# Changing a minibinder against chloramphenicol acetyltransferase

The target is chloramphenicol acetyltransferase from a Planctomycetaceae bacterium.

Target sequence: MIGSSRYFRFDISRIIKKSIGEERTRRREKSMKQPIDLKTWNRREHFEYFFKQDVPFWSVTANVECTGIYRWCKEHGRSFAIAYHWASLKTANGIEAMRMRIENDLPVLFDAVHASTTVARPDGTFGFSFNYFDPDFEAFHESMLKDIKRIEGESGLKYTHPEADVIFYTVLRKVCFTSAEHSFSLGSQGAIPCFAFGEAFEENGKMLLPHSIRVNHALVDGQHVSRYYEQLEQIMNAFR

Starting binder sequence: NSPPVNLSLDFVRRLLENAGKKLIENLQREAGDDPDGREAIRLARRFAAAPPGSAERERLTAQSAATLRRMQARQQ

Predicted complex (target, then binder):
């Protein structure tokens, strides 16, 4: 039995599969939530004021300079649309206010927020994707590409993600919009933000992307929106 | 007893890119006294430190694949 532990104590195939499974679980656990302690939160009165409004959502629409990420995607054979979803989602995950939601009339903070976007189908309808955020761009790109292909082959309007740790994205092809509004239900589930992208266009040697965000003012103020747009441009132009 | 993994270069590269930290942790717990286990740990750490897309990562992928294949073959 001398040395038997080296032969009987491990199975490399199991170790590999375990490692992959544990990393997948770790990524999902980053979407855990915690309540906000209203007694110590400096925005408690702002939350209470805006929460009482019938329609506490507000929107900003602006162009985002996206030359770096646009050119990088062309050079490397990557989807520009997937890339700007990733850039937006990464930016939002870096802003605490954009990871907050409302549950049972109380604010909660999610560790991470994810993306759902509309996917056009050959039959003229659309479906909803769902993709976990991944700080690894290539992993996110691969995951979203697979989900898009799956939805293109399905029918109906299926959405089964149970938590509010999501941003709802829409893409308006062929429209360089200057304003955009999103549909919503009164009493919207947990203050989920709605973001939109238009058709990117060239102006004075730069690529610009129309981008609208709708957020809940009980959770998100002007300073957070300004920081989002500033950091989004930084991320988009850090590609190379 | 797990079925064998197809340890292609592409699979091993993705393993190191996406689950390298967890792989190191589990190798240390379960194969840290094995010479090939120690080598696999060393290679995965070097892969993590090397720039993405670099020639060094390509070399480390090939070396990691060879090491993992030796470990899998010994358990047949």
């Amino acid at each position: 039995m001398i040395g038997s532990s080296r032969y009987f104590r491990f199975d490399i195939s199991r170790i590999i599969k375990k490692s992959i499974g544990e990393e997948r679980t770790r990524r999902r656990e980053k979407s855990m939530k915690q309540p906000i302690d209203l007694k110590t939160w400096n925005r408690r009165e702002h939350f209470e004021y805006f929460f009482k409004q019938d329609v506490p959502f507000w929107s900003v629409t602006a162009n985002v300079e996206c030359t770096g990420i646009y050119r990088w995607c062309k050079e490397h054979g990557r989807s520009f649309a997937i890339a700007y979803h990733w850039a937006s989602l990464k930016t939002a995950n870096g802003i605490e206010a954009m990871r907050m939601r409302i549950e049972n009339d109380l604010p909660v903070l999610f560790d991470a927020v994810h993306a759902s976007t509309t996917v056009a189908r050959p039959d003229g309808t659309f479906g909803f994707s769902f993709n976990y955020f991944d700080p690894d761009f290539e992993a996110f790109h691969e995951s979203m590409l697979k989900d898009i292909k799956r939805i293109e082959g399905e029918s109906g309007l299926k959405y089964t993600h149970p938590e509010a740790d999501v941003i709802f994205y829409t893409v308006l092809r062929k429209v360089c919009f200057t304003s955009a509004e999103h549909s919503f239900s009164l009493g919207s589930q947990g203050a989920i933000p709605c973001f939109a992208f238009g058709e990117a266009f060239e102006e004075n040697g730069k690529m610009l992307l129309p981008h609208s965000i709708r957020v809940n003012h009980a959770l998100v103020d002007g300073q957070h929106v300004s920081r989002y747009y500033e950091q989004l441009e930084q991320i988009m132009n850090a590609f190379r | 007893n797990s079925p064998p993994v197809n340890l292609s270069l592409d699979f091993v590269r993705r393993l190191l890119e996406n689950a390298g930290k967890k792989l190191i942790e589990n190798l240390q717990r379960e194969a840290g006294d094995d010479p090939d286990g120690r080598e696999a740990i060393r290679l995965a750490r070097r892969f993590a430190a090397a720039p993405p897309g670099s020639a060094e990562r390509e070399r480390l992928t090939a070396q990691s694949a060879a090491t993992l294949r030796r470990m899998q073959a010994r358990q047949q």

All structures here were computer models, and their effects on binding were predicted, not measured.

## Trial 1: p.Gln72Trp

With p.Gln72Trp, the design was expected to bind about as well as the starting sequence, which remained the running best. In the binder's third helix, Gln72 had rested against the target's Ile12 and hydrogen-bonded to its Ser13. Tryptophan kept the packing but lost the hydrogen bond. Elsewhere, binder Ser2 lost its contacts and binder Pro52 reached the target's Arg150, so gains and losses may have cancelled.

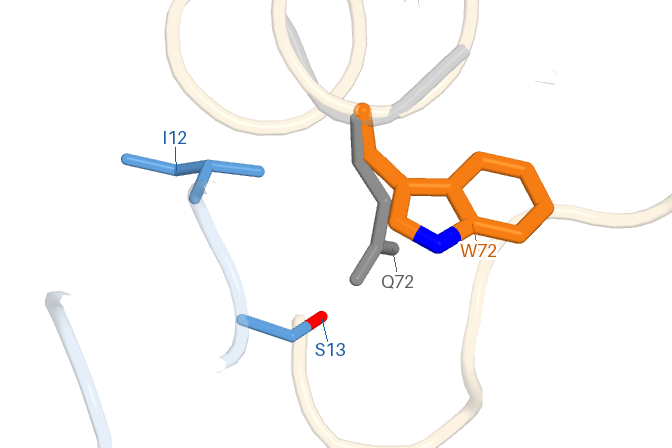
The p.Gln72Trp change beside target Ile12 and Ser13, with the old binder laid onto the new pose; the old side chain is gray, the new one orange and target residues blue. In every panel, a dashed line is a polar contact in that particular model; only those that persist from model to model count as bonds in the text.

## Trial 2: p.Asn18Phe and p.Lys22Val

Combining p.Asn18Phe and p.Lys22Val gave a design expected to be a stronger binder, and it became the running best. Both positions lay in the binder's first helix. Asn18 had only grazed the target, whereas phenylalanine settled against target Ile20, Glu23, Arg24 and Arg27, with a backbone hydrogen bond to Arg27. Val22 kept lysine's packing on target Ser19 and Glu22 but lost Glu23. An aromatic ring can cover both a hydrophobic residue and the carbon stems of charged ones, a plausible benefit, although this trial did not separate the changes.

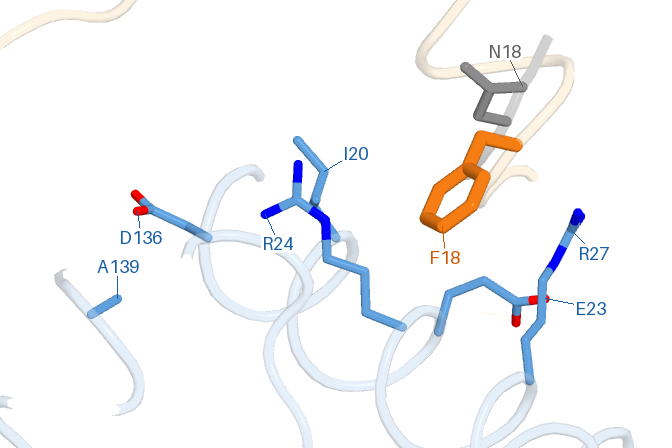
The p.Asn18Phe change with target Ile20, Glu23, Arg24 and Arg27.

## Trial 3: p.Pro3Gln and p.Phe18Lys

A weaker binder was expected from p.Pro3Gln with p.Phe18Lys, and neither was kept. In the binder's N-terminal loop, Gln3 made the same backbone hydrogen bond to target Lys17 as proline had. Lys18 gave up the ring's packing and merely brushed target Glu23 and Arg27. That loss seemed the likelier cause, as a flexible, charged side chain is a poor substitute for a flat, nonpolar one.

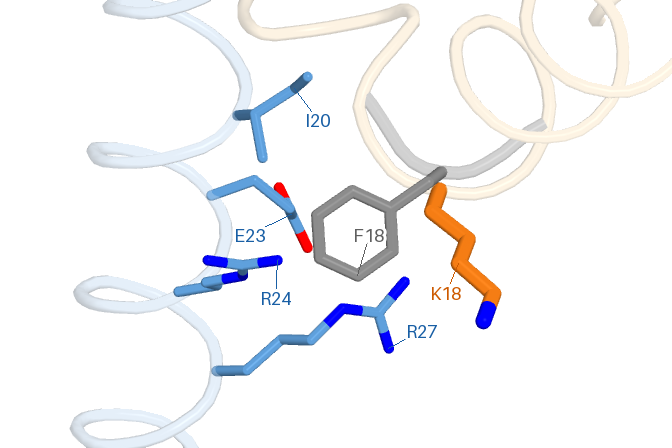
The p.Phe18Lys change with target Ile20, Glu23, Arg24 and Arg27.

## Trial 4: p.Phe18Trp and p.Glu30Trp

The variant carrying p.Phe18Trp and p.Glu30Trp was expected to be a weaker binder than the running best and was dropped. Trp18 reproduced phenylalanine's contacts. Farther along the first helix, Trp30 still lay against target Ile15 but could not form glutamate's salt bridges with target Arg14 and Lys18. The lost charge pairing or the bulk of either ring could have been responsible.

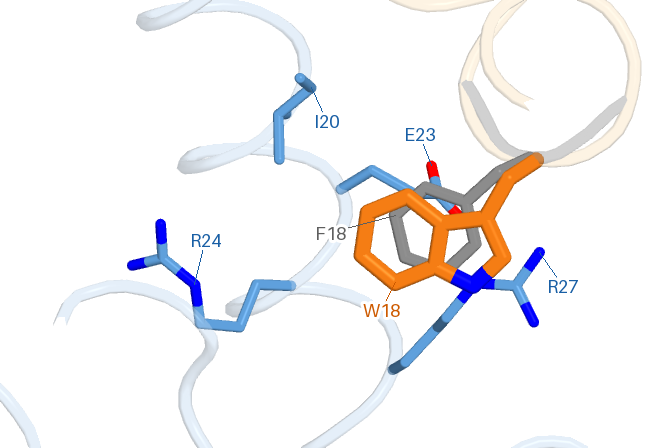
The p.Phe18Trp change with target Ile20, Glu23, Arg24 and Arg27, the old binder laid onto the new pose.

## Trial 5: p.Ala31Val and p.Met71Phe

Together, p.Ala31Val and p.Met71Phe were expected to make a weaker binder, so the running best stood. Val31, in the first helix, touched target Phe10 as alanine had. Phe71, in the third, touched target Phe10 and Ile12 as methionine had. The larger side chains thus found no new partners, and binder Glu30 lost its salt bridge to target Lys18. A rigid ring may have fitted less comfortably than flexible methionine, but the contacts did not settle the cause.

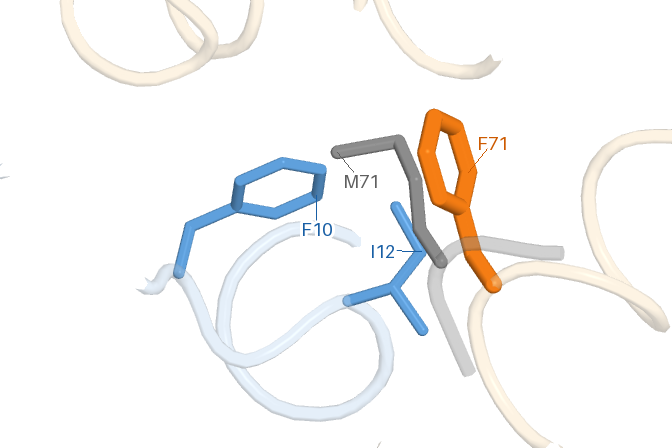
The p.Met71Phe change beside target Phe10 and Ile12.

## Trial 6: p.Glu17Ile and p.Ala31Ile

After p.Glu17Ile and p.Ala31Ile, the expected binding was essentially unchanged, and both were set aside. Glu17, in the first helix, had barely reached target Arg27, and isoleucine made no lasting contact. Ile31 took over alanine's packing on target Phe10. Position 31 apparently had room for a branched side chain, which cast some suspicion on Phe71 in the previous trial.

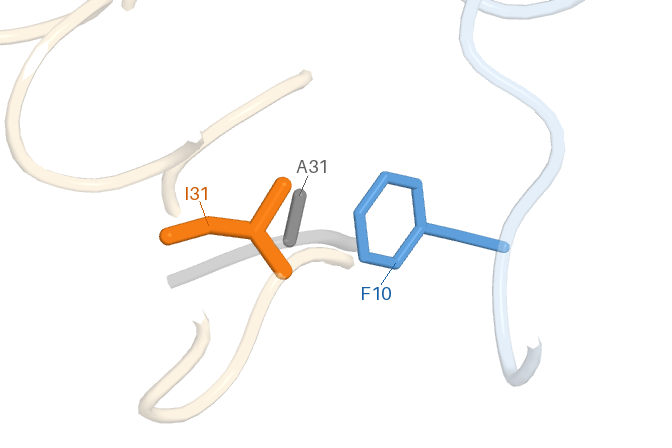
The p.Ala31Ile change beside target Phe10, the old binder laid onto the new pose.

## Trial 7: p.Phe18Gln and p.Gln75Ser

The pair p.Phe18Gln and p.Gln75Ser yielded what was expected to be a weaker binder and was discarded. Gln18 retained only a glancing contact with target Glu23. In the third helix, Gln75 had hydrogen-bonded to the backbone of target Phe10 and Ile12 while packing on Phe10 and Asp11. The shorter serine kept only the bond to Phe10. A new salt bridge from binder Glu25 to target Arg26 evidently did not make up for thinner contact at both sites.

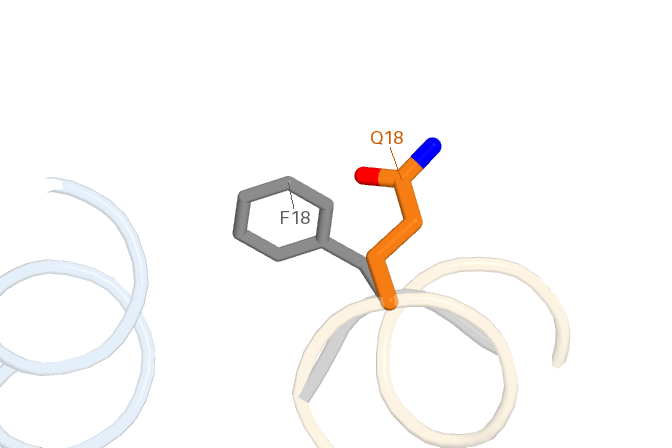
The p.Phe18Gln change, the old binder laid onto the new pose, with no target residue near enough to draw.

## Trial 8: p.Ala19Tyr

On its own, p.Ala19Tyr was expected to produce a stronger binder, and this design became the running best. Alanine, in the first helix, had touched only target Glu23. Tyrosine packed against target Ile20, Glu23 and Asp136 and hydrogen-bonded to Arg24 and Asp136. A ring tipped with a hydroxyl probably suited this mix of nonpolar and charged surface.

The neighbouring residues adjusted too. Binder Phe18 left target Ile20, Glu23 and Arg24 for Pro135 and Asp136. Binder Arg14 formed a salt bridge with target Asp136, although it also came near the like-charged Arg24.

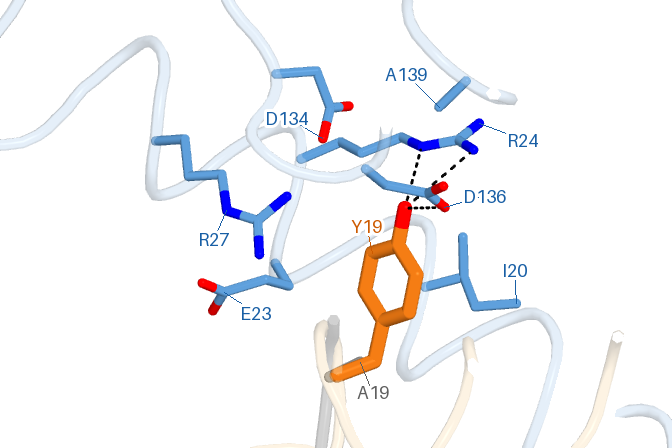
The p.Ala19Tyr change with target Ile20, Glu23, Arg24 and Asp136, the old binder laid onto the new pose.

## Trial 9: p.Arg14Glu and p.Glu30Arg

A much weaker binder was expected when p.Arg14Glu was paired with p.Glu30Arg, and the running best was retained. The variant could not be placed reliably on the target, so only the old contacts offered clues. Both changes reversed a charge in the first helix. Binder Arg14 had paired with target Asp136, and binder Glu30 with target Arg14 and Lys18. Either reversal could have turned attraction into repulsion.

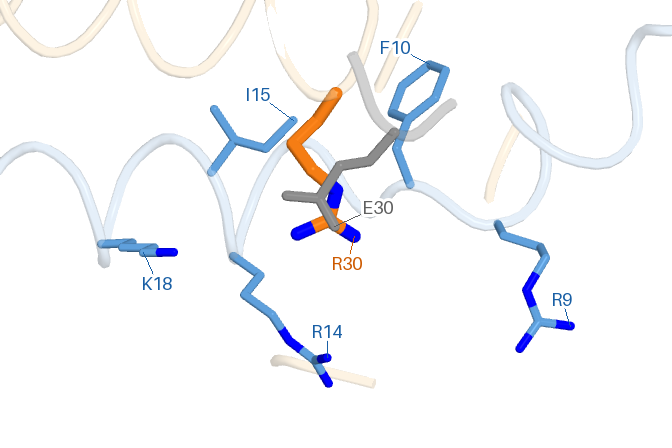
The p.Glu30Arg change with target Arg14, Ile15 and Lys18.

## Trial 10: p.Tyr19Gly and p.Asp33Glu

With p.Tyr19Gly and p.Asp33Glu, the design was expected to be a far weaker binder and was rejected. No dependable model of the complex emerged. Asp33, in a binder loop, had made no stable contact, so suspicion fell mainly on position 19. Glycine removed the side chain that had spanned target Ile20, Arg24 and Asp136, and its flexibility may also have destabilized the helix.

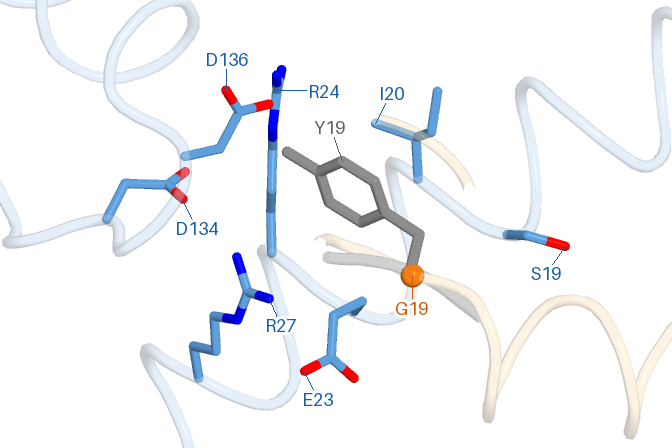
The p.Tyr19Gly change with target Ile20, Glu23, Arg24 and Asp136, the variant laid onto the earlier design's pose.

## Trial 11: p.Glu30Ala and p.Asp33Asn

Neither a stronger nor a weaker binder was expected from p.Glu30Ala with p.Asp33Asn, and the running best stayed. Ala30 kept the packing on target Ile15 but lost the salt bridges to target Arg14 and Lys18. Asn33, like aspartate, found no lasting partner. Those salt bridges therefore seemed dispensable, as solvent-exposed ones often are. If position 30 contributed to the earlier setbacks, added bulk or positive charge was the better explanation.

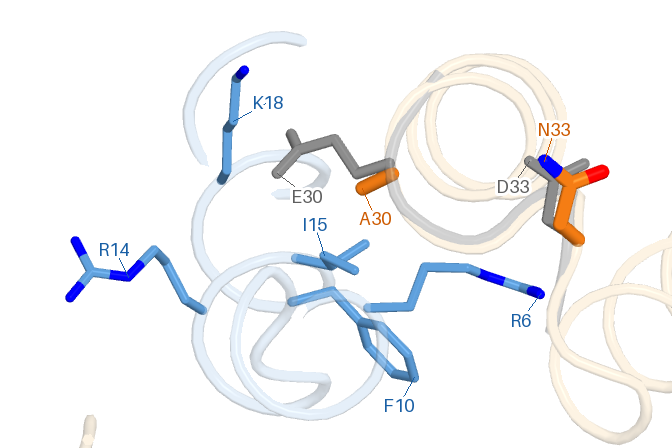
The p.Glu30Ala and p.Asp33Asn changes with target Phe10, Arg14, Ile15 and Lys18.

## Trial 12: p.Tyr19Glu and p.Asn26Thr

Introducing p.Tyr19Glu and p.Asn26Thr gave a design expected to be a much weaker binder, which was not carried forward. Its position on the target was uncertain. Glutamate replaced a ring with a negative charge where tyrosine had lain against the acidic target residues Glu23 and Asp136. In the same helix, threonine may have been unable to reproduce Asn26's hydrogen bonds to target Ser19 and Glu22. Either change could have contributed.

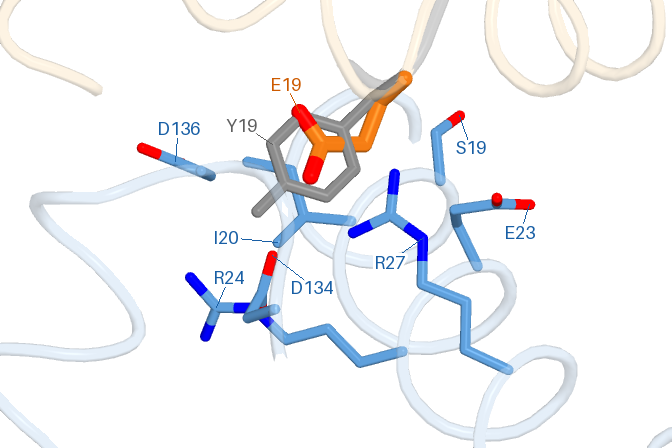
The p.Tyr19Glu change with target Ile20, Glu23, Arg24 and Asp136, the variant laid onto the earlier design's pose.

## Trial 13: p.Ser64Ala

The single change p.Ser64Ala left an equally good binder by prediction and was not adopted. Neither serine nor alanine at this third-helix position made steady contact with the target. Alanine generally favors helices, but any such benefit did not show in the expected binding.

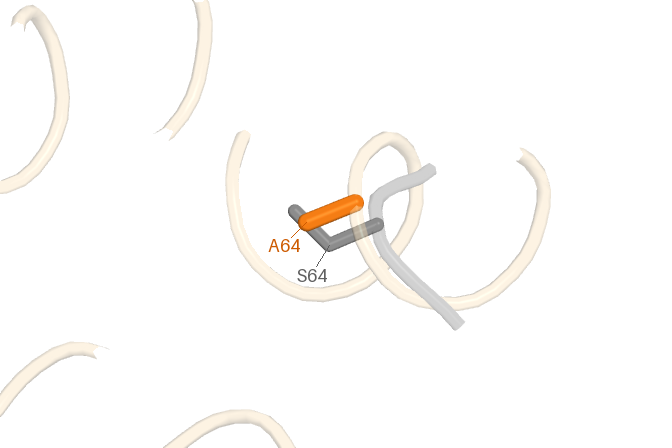
The p.Ser64Ala change, with no target residue close enough to draw.

## Trial 14: p.Phe18Arg and p.Leu23Gln

The design with p.Phe18Arg and p.Leu23Gln was expected to be a far weaker binder, leaving the running best in place. Its modelled complex was too uncertain to interpret. Binder Phe18 had packed on target Pro135 and Asp136, and binder Leu23 on target Ile16 and Ser19. Making both first-helix residues polar probably eroded the hydrophobic contact, and arginine may also have been repelled by target Arg27.

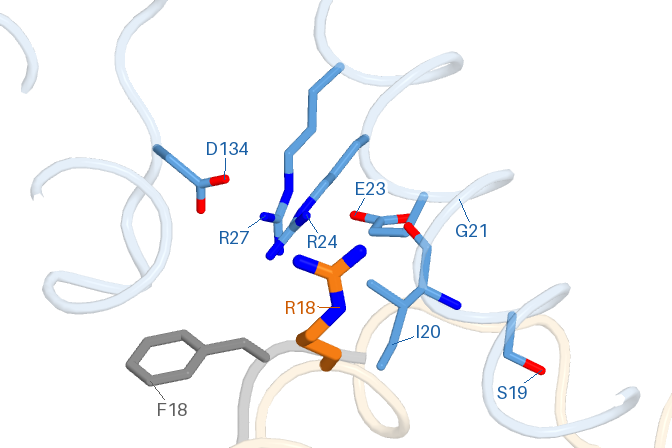
The p.Phe18Arg change with target Ile20, Glu23, Arg24 and Arg27, the variant laid onto the earlier design's pose.

## Trial 15: p.Phe18Asn

Restoring the original residue through p.Phe18Asn was expected to give a weaker binder, so phenylalanine stayed. Asn18 kept the backbone hydrogen bond to target Arg27 and the contact with Asp136, but lost Pro135. This trial isolated position 18 and suggested that the ring's packing mattered beyond the backbone bond.

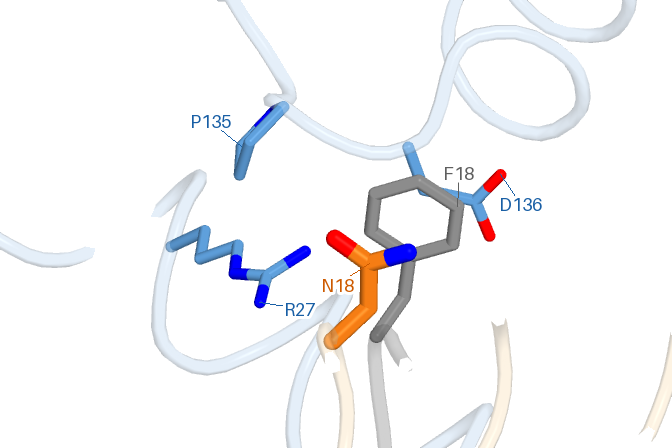
The p.Phe18Asn change with target Arg27, Pro135 and Asp136.

## Trial 16: p.Arg14Asp and p.Pro35Leu

From p.Arg14Asp and p.Pro35Leu came a design expected to be a stronger binder, which replaced the running best. Binder Arg14 had paired with target Asp136 while sitting close to target Arg24. Aspartate removed that like-charge encounter and formed a salt bridge with target Lys90. Binder Phe18 left target Asp136 and gained Lys90, Asn93 and Phe133, while binder Tyr19 exchanged its earlier hydrogen bonds for one to target Asp134.

Position 35, in the second helix, made no steady contact before or after, but replacing proline could have altered the helix, so the credit could not be assigned. The acceptance of an acid at position 14 also pointed toward Arg30 as the problem in trial 9, though glutamate and aspartate need not behave alike.

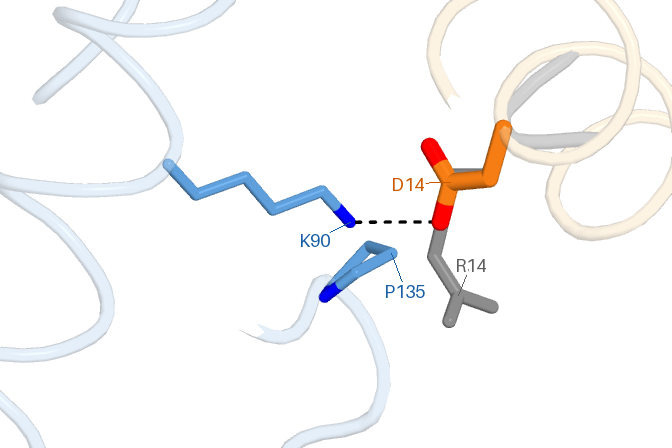
The p.Arg14Asp change with target Lys90 and Pro135, the old binder laid onto the new pose.

## The best design and what the predictions favored

The overall best carried p.Arg14Asp, p.Asn18Phe, p.Ala19Tyr, p.Lys22Val and p.Pro35Leu. It was expected to be a much stronger binder than the starting design, and its interface was modelled with confidence.

Final binder sequence: NSPPVNLSLDFVRDLLEFYGKVLIENLQREAGDDLDGREAIRLARRFAAAPPGSAERERLTAQSAATLRRMQARQQ

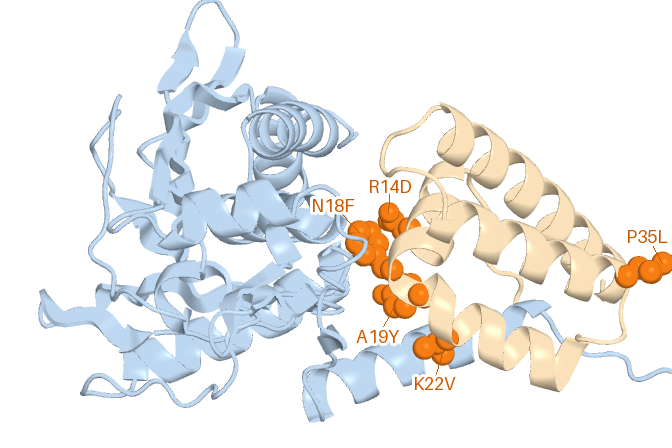
The final complex, with the target pale blue, the binder pale orange and side chains that differ from the start as orange spheres.

The predictions most clearly favored neighbouring aromatic residues in the binder's first helix: Phe18 against target Lys90, Asn93, Phe133 and Pro135, and Tyr19 against target Ile20, Glu23 and Pro135, with a hydrogen bond to Asp134. Aspartate at binder position 14, facing target Lys90, and valine at 22 were also in the best design, though neither was tested alone.

The remaining interface rested largely on hydrophobic binder residues, with Phe11, Leu15 and Leu27 covering target Ile15, Ile16 and Ile20, Leu23 meeting Ser19, and Ala31, Leu68 and Met71 covering Phe10 and Ile12. Binder Asn26 and Gln75 supplied hydrogen bonds, and designs that changed either, each alongside another change, fared worse.

The predictions argued against polar or charged replacements for Phe18, and against glycine or glutamate at 19. On the weaker evidence of paired changes, they also discouraged glutamine at 23, tryptophan or arginine at 30, and phenylalanine at 71. They favored aromatic side chains that reached new target surface over extra bulk on surface already covered.